# Reading a helical patch: designing a minibinder for an HU family protein

The surface to be covered here is mostly helical: small and greasy side chains along its middle, charged ones toward its edges, and a short stretch of strand alongside. It belongs to an HU family DNA-binding protein from Accumulibacter sp., and the sequence shown may be one domain of it. The binder is a 69-residue minibinder. Every structure and every binding outcome below is computed, not measured, so whether any design really binds is unknown.

Target: MSTNSPERRVQQGEKMFSKHLQTKIAERADIDEKVVAAVMAAALVEAVLHLQDRDELRFARLGTLRVHRAPWSIHTNPATGITVEKEGPVRVRFKPARSLRTALANGRLQWRSYRAPDVLSFL
Starting design: MKKLSEEELREAFKQYFKAYMIILRNFFAIDDDDIISERGVNSFLSHAGNVFKGYDPELLKKFYEEETS

Predicted starting complex, target first:
Amino acid sequence: MSTNSPERRVQQGEKMFSKHLQTKIAERADIDEKVVAAVMAAALVEAVLHLQDRDELRFARLGTLRVHRAPWSIHTNPATGITVEKEGPVRVRFKPARSLRTALANGRLQWRSYRAPDVLSFL
Amino acid sequence: MKKLSEEELREAFKQYFKAYMIILRNFFAIDDDDIISERGVNSFLSHAGNVFKGYDPELLKKFYEEETS
């Protein structure tokens, strides 16, 4: 038995946030929740692609994701003598913005007074 | 759901486009040169095609050109 239709899963299954947070975003921005879900799904894909290309992605006022790639290494199998190139391990780190810690400790975020229409009017 | 008229679609596309660009440009701080590159444009149009299924992709491309010209 399946409780999910393909249409419903597409609308909700690609969201980056909990359903509650997604609803709150739509309310604050005064836009359709379906538009929020669609934009955030696309934004997730673009964030991953940007990290693949630039090894860094900034989240305004929240912090920065960084990708650390160890150098390529050359491995010789001691049993066979065969040499292969092997990409080093990849690690991802989040460094929080300095102001985020202060805002959370304060119990008031500057973003609560943020006017969403002003942001969405920029292009 | 009823199919949107061309004008209704243009307005919905414009709202989607504006929100998308604000997130990439202002929230992610992605360089404009990356956003409007051939790869970036193709990525956007692919996303828009998924959002606006059932509409002519060439019409969506026309709307994109209207927003960026």
């Amino acid at each position: 038995m399946s409780t999910n239709s393909p249409e419903r899963r597409v609308q909700q299954g690609e969201k980056m946030f909990s359903k509650h947070l997604q609803t709150k975003i739509a309310e604050r921005a005064d836009i359709d929740e379906k538009v929020v879900a669609a934009v955030m799904a696309a934004a997730l894909v673009e964030a991953v692609l940007h990290l693949q290309d630039r090894d860094e992605l900034r989240f305004a006022r929240l912090g920065t994701l960084r990708v650390h790639r160890a150098p390529w290494s050359i491995h010789t199998n001691p049993a066979t003598g065969i040499t292969v190139e092997k990409e080093g391990p990849v690690r991802v780190r989040f460094k929080p913005a300095r102001s985020l810690r202060t805002a959370l400790a304060n119990g008031r975020l500057q973003w609560r007074s943020y006017r969403a229409p002003d942001v969405l009017s920029f292009l | 759901m009823k199919k949107l008229s061309e004008e209704e679609l243009r307005e919905a596309f414009k709202q989607y486009f504006k929100a998308y660009m604000i997130i990439l440009r202002n929230f992610f701080a992605i360089d404009d040169d990356d956003i409007i590159s051939e790869r970036g444009v193709n990525s956007f149009l692919s996303h828009a095609g998924n959002v606006f299924k059932g509409y002519d992709p060439e019409l969506l491309k026309k709307f994109y050109e209207e927003e960026t010209s």

In the starting model, the binder's first helix does most of the covering. Its Y16, A19 and I23 lie along the target's A38 and V39, Y20 reaches A42 and E46, and F27 and F28 meet the strand residues L57, F59 and L62. Polar contacts frame this: binder D34 with target R54, binder R39 with target D53, and binder S43 and H47 with target E46.

Each design below changes the reference, meaning the best design so far.

## 1. Y20R and I22F

Can position 20 carry a positive charge while position 22 grows? In the reference, Y20 rests on the target's A42 and E46, and I22 only grazes V119.

Prediction: predicted binding is much weaker, and the reference stays. The model no longer places the binder with confidence, so no new contacts can be read. A likely factor is the loss of Y20's aromatic ring over A42, though I22F may contribute.

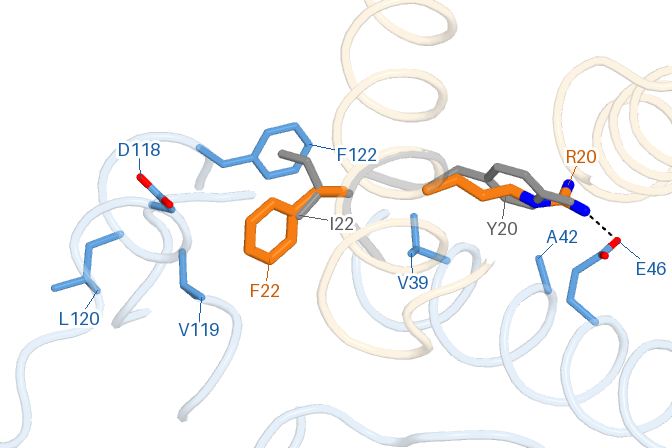
Y20R and I22F near target residues V39, A42, E46 and V119, with old side chains gray, new ones orange and the target's residues blue. These views use one predicted model apiece and draw its polar contacts as dashes; only those that persist from model to model count as bonds in the text.

## 2. Y16I and D34Q

What if an aromatic ring becomes a branched aliphatic, and an acid becomes its neutral amide? Y16 covers the target's A38 and V39; D34 forms a salt bridge with R54.

Prediction: predicted binding is sharply reduced, so the reference is kept. The modelled pose is too uncertain to show what replaces the old contacts. Glutamine has no charge to offer R54, which probably hurts, but the smaller side chain at 16 could matter as much.

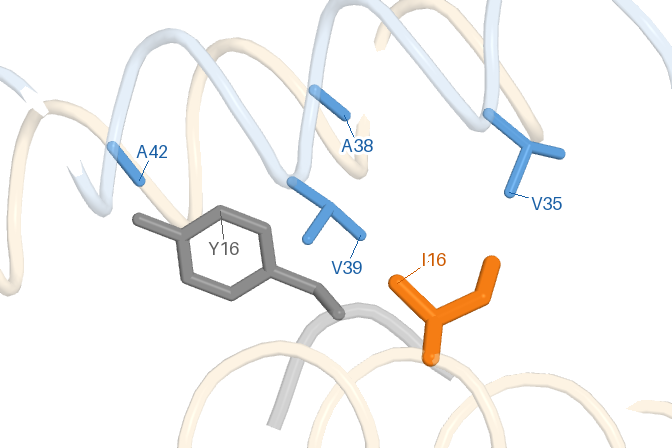
Y16I beside target residues V35, A38, V39 and A42.

## 3. F28L and S43I

Will leucine do the job of phenylalanine at 28, and can 43 turn greasy? F28 fills a space between the target's A43, A47, L57 and F59, while S43 hydrogen-bonds to E46.

Prediction: much weaker predicted binding; the reference does not change. With no reliable pose, the contacts are lost from view. Isoleucine cannot hydrogen-bond to E46 through its side chain, and leucine is smaller than phenylalanine, so either mutation may be to blame.

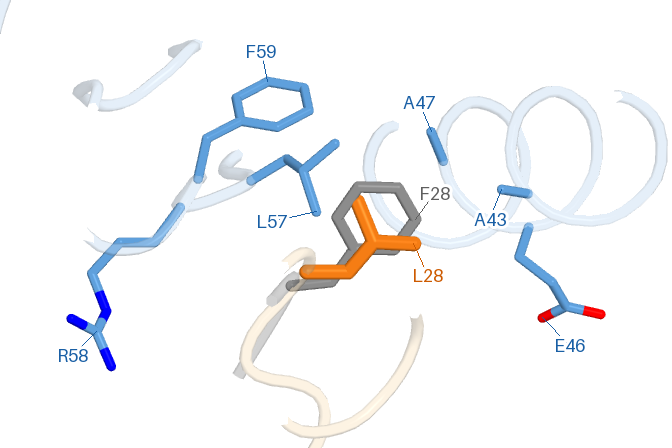
F28L among target residues A43, E46, A47, L57 and F59.

## 4. D32E and S43H

Could a larger polar side chain suit position 43? S43 hydrogen-bonds to the target's E46. D32, a binder residue in helix 2, has no steady contact with the target, and the mutation there keeps its charge.

Prediction: predicted binding is stronger, and both mutations carry forward. H43 keeps the hydrogen bond to E46 and now also lies against it, while I30 lets go of L57. The larger contact with E46 is a plausible reason; E32 still touches nothing steadily.

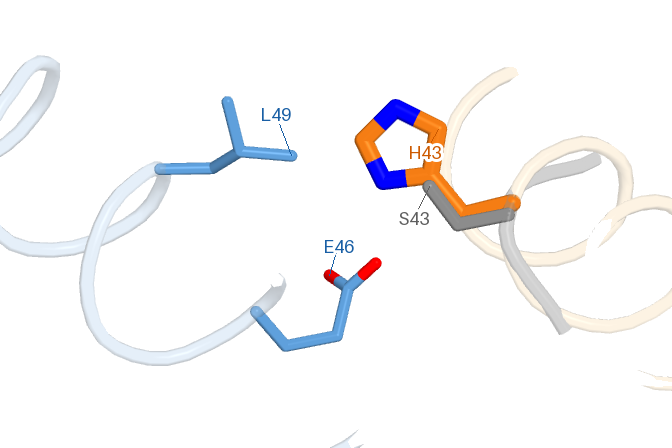
S43H facing target residues E46 and L49.

## 5. Y16F and V51A

Does position 16 need its hydroxyl, and does 51 need its bulk? Y16 sits on the target's A38 and V39, and V51 also leans on A38.

Prediction: predicted binding is improved, and this design becomes the reference. F16 holds the same two residues, A51 just brushes A38, I23 gains A43, and I22 loses F122. Perhaps a purely hydrophobic ring suits this greasy spot, but the two mutations were not separated.

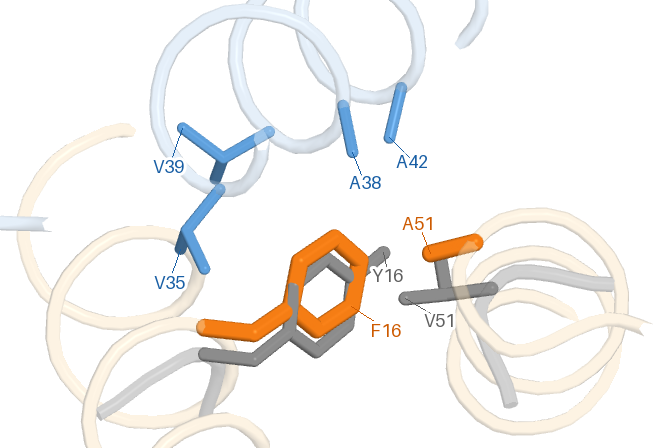
Y16F and V51A around target residues V35, A38, V39 and A42.

## 6. F16Y and F27N

What happens if the hydroxyl returns at 16 and a small polar side chain takes over at 27? F16 covers the target's A38 and V39. F27 lies against F59, A60 and L62, and its backbone hydrogen-bonds to the backbone of A60.

Prediction: predicted binding drops steeply, and the reference stands. The binder's placement becomes unreliable. Asparagine is a poor stand-in for an aromatic ring among hydrophobic neighbors, which makes F27N a reasonable suspect.

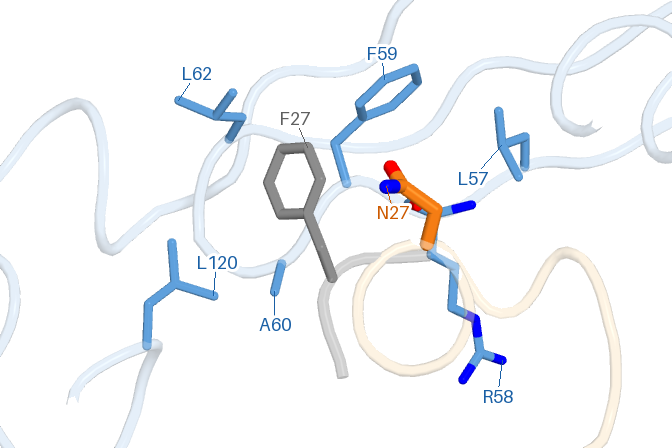
F27N laid onto the reference's pose, near target residues L57, F59, A60 and L62.

## 7. I23E and L24N

Can the middle of the first helix take polar side chains? I23 touches the target's A43, and L24 touches E46.

Prediction: predicted binding is far weaker, with no change of reference. No trustworthy interface emerges. A negative charge at 23 would sit in greasy surroundings, with the target's acidic E46 not far off; that probably costs something, though L24N came along with it.

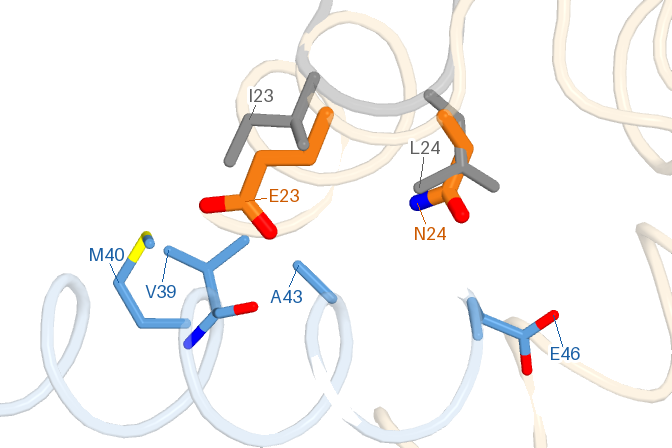
I23E and L24N laid onto the reference's pose, near target residues V39, M40, A43 and E46.

## 8. Q15W and F16W

Is a bigger aromatic better? Q15 rests on the target's I31, and F16 on A38 and V39. Both become tryptophan.

Prediction: predicted binding is greatly reduced, and the reference is retained. The model cannot settle on a pose. Two neighboring tryptophans may simply be too bulky for the space available, but which one matters more is unresolved.

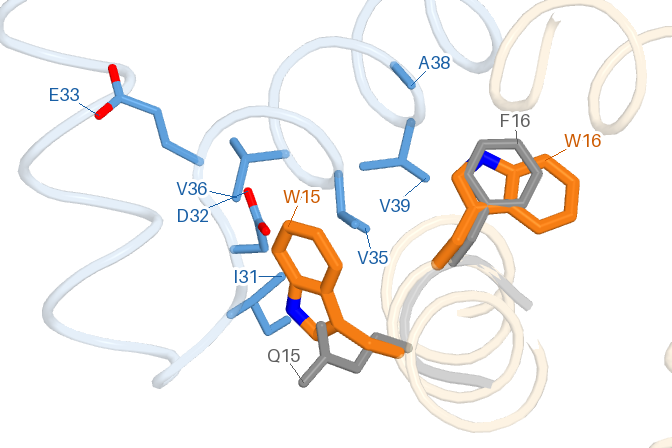
Q15W and F16W laid onto the reference's pose, near target residues I31, V35, A38 and V39.

## 9. F16L and I22T

Is hydrophobicity without a ring enough at 16? F16 covers the target's A38 and V39, while I22 meets L123 near the chain's end.

Prediction: much weaker again in predicted binding, leaving the reference in place. The new contacts cannot be read with confidence. Leucine lacks the ring and threonine is more polar than isoleucine, so both are candidates for the loss.

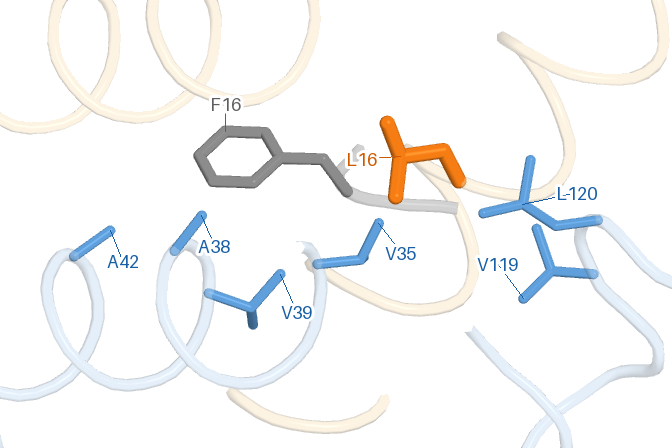
F16L beside target residues V35, A38, V39 and L120.

## 10. F16Y and F28M

Can a flexible, greasy side chain replace the ring at 28 while tyrosine returns at 16? F16 lies on the target's A38 and V39; F28 touches A43, A47, L57 and F59.

Prediction: predicted binding is about unchanged, so the reference remains. Y16 keeps both its contacts. M28 holds A47, L57 and F59 but swaps A43 for E46. I22 gains V119, while Y20 loses E46, I23 loses A43 and F27 loses A60. Methionine is long and hydrophobic, which may let it cover much of the same surface.

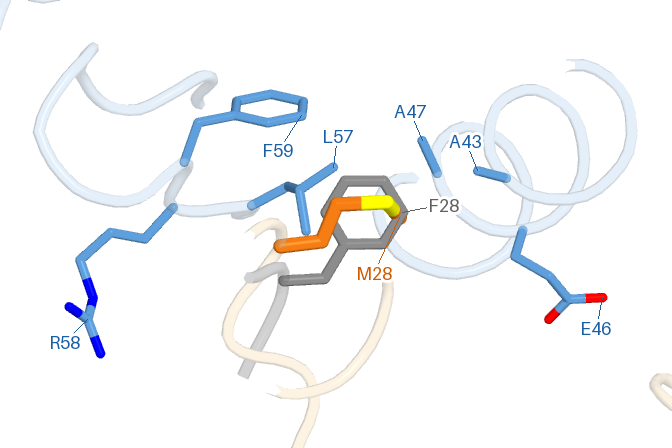
F28M among target residues A43, E46, A47, L57 and F59.

## 11. Q15H and R39W

What if the arginine at 39 gives way to a large aromatic? R39 forms a salt bridge with the target's D53, and Q15 sits on I31.

Prediction: predicted binding is severely reduced; the reference holds. The pose is not dependable enough to list contacts. Tryptophan carries no charge to pair with D53, a likely cost, although Q15H may add to it.

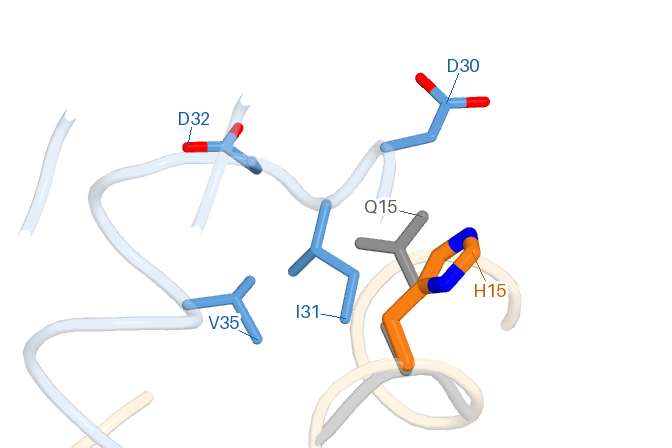
Q15H laid onto the reference's pose, near target residues D30, I31, D32 and V35.

## 12. Y20K and D34A

Would lysine at 20 benefit from the acid nearby? Y20 rests on the target's A42 and E46, and D34 is salt-bridged to R54.

Prediction: far weaker predicted binding, and the same reference continues. The interface can't be modelled confidently. Alanine removes the charge that faced R54, and lysine removes a ring; the design cannot say which weighs more.

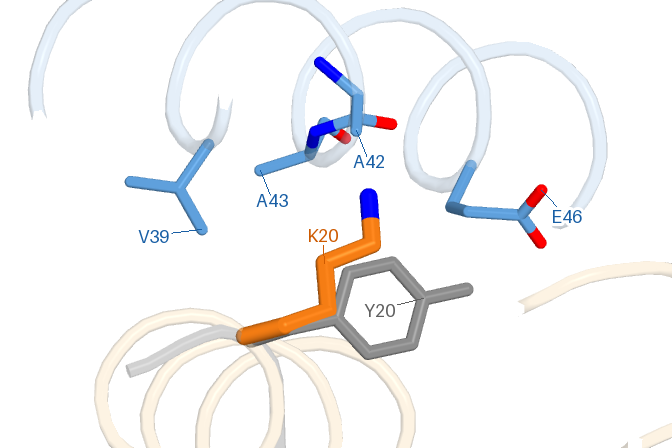
Y20K laid onto the reference's pose, near target residues V39, A42, A43 and E46.

## 13. E11K and A19L

Is there room for more bulk at 19? A19 touches only the target's V39. E11 has no steady contact, and its mutation reverses the charge.

Prediction: predicted binding is stronger, and both mutations join the reference. L19 now reaches I31 and V36 as well as V39. The wider hydrophobic contact is a sensible explanation, while K11 still touches nothing steadily, so its share is unknown.

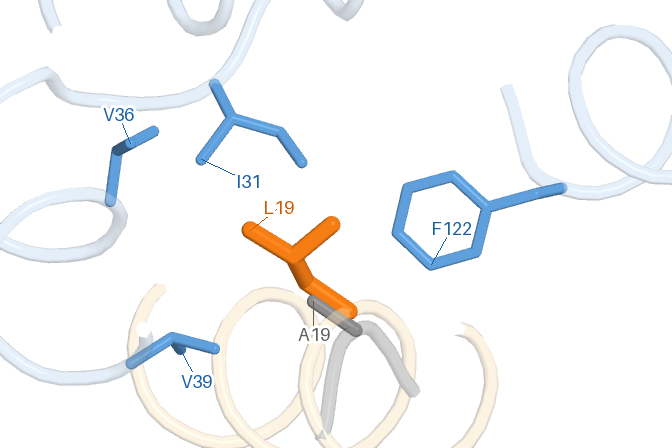
A19L near target residues I31, V36, V39 and F122.

## 14. F16L and F28Y

Can 28 take a hydroxyl while 16 gives up its ring? F16 covers the target's A38 and V39, and F28 lies among A43, A47, L57 and F59.

Prediction: predicted binding is much reduced, and the reference is not replaced. No clear pose survives. Tyrosine brings a polar group to a largely hydrophobic pocket, and leucine again removes the ring at 16; either could contribute.

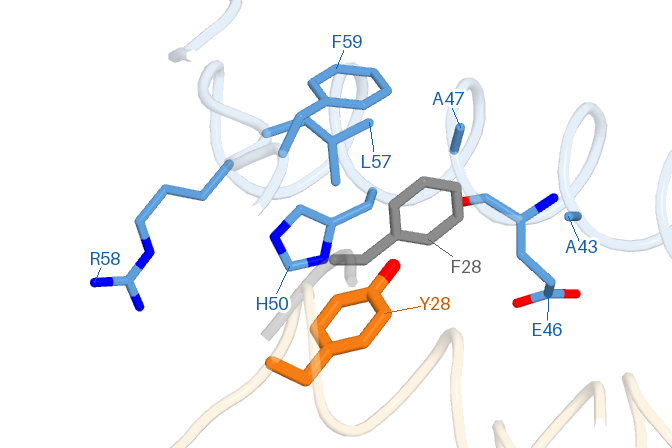
F28Y laid onto the reference's pose, near target residues A43, A47, L57 and F59.

## 15. Q15W and F16E

How would an acid fare at 16, next to a tryptophan? Q15 now rests on the target's I31 and its side chain hydrogen-bonds to the backbone of D32. F16 still covers A38 and V39.

Prediction: predicted binding is a great deal weaker, and the reference stays. The binder has no dependable placement. A charged side chain is a poor match for A38 and V39, and this is probably part of the problem.

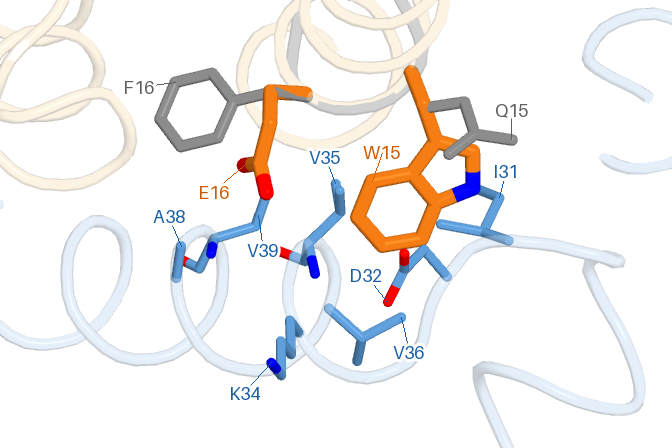
Q15W and F16E laid onto the reference's pose, near target residues I31, D32, A38 and V39.

## 16. Q15R and I23P

Can the first helix accommodate a proline? I23 lightly brushes the target's V39, M40 and A43. Q15 keeps its contacts with I31 and the backbone of D32.

Prediction: predicted binding falls heavily, with the reference unchanged. The modelled interface is not reliable. Proline tends to break helices, and this helix carries most of the contacts, so I23P is a likely culprit; Q15R remains untested alone.

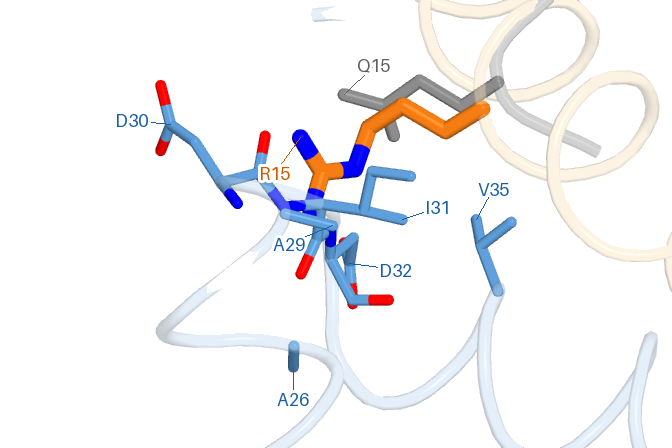
Q15R laid onto the reference's pose, near target residues D30, I31, D32 and V35.

## The best design and what this target wants

The overall best is the design from section 13, which carries E11K, Y16F, A19L, D32E, S43H and V51A. Its predicted binding is far stronger than the starting design's.

Final design: MKKLSEEELRKAFKQFFKLYMIILRNFFAIDEDDIISERGVNHFLSHAGNAFKGYDPELLKKFYEEETS

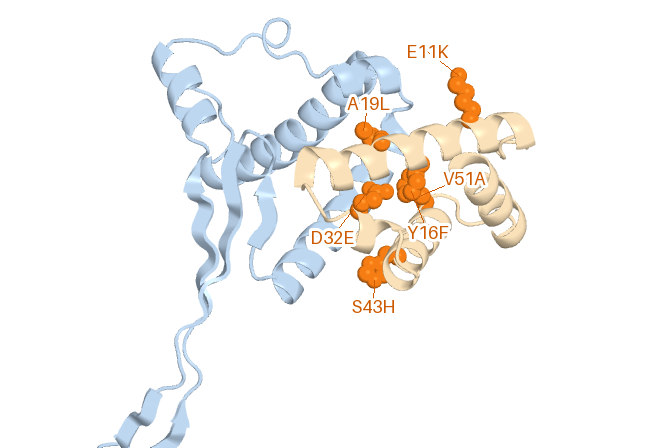
The whole final complex, target pale blue and binder pale orange, with the side chains that differ from the start as orange spheres.

The predictions favor a greasy, well-shaped first helix. Position 16, over the target's A38 and V39, does well with phenylalanine or tyrosine; the designs with isoleucine, leucine, tryptophan or glutamate there all fare much worse, though always with a second mutation. Position 19 has room for leucine, which reaches I31, V36 and V39. Position 20 appears to want its tyrosine over A42, since arginine and lysine both came with large losses.

Near the strand, keep large hydrophobic side chains. Phenylalanine serves at 27 and 28, and methionine seems tolerable at 28, whereas leucine and tyrosine there appeared only in much weaker designs.

Around the edges, match the charges: an acid at 34 for R54, arginine at 39 for D53, and polar side chains at 43 and 47 for E46, with histidine at 43 looking promising. Glutamine at 15 is best left alone, as every design that changed it lost heavily.

What to avoid is polar or charged side chains facing the greasy center, proline in the first helix, and the loss of a charged partner. Because mutations came in pairs, these remain leanings of the model, to be tested one at a time.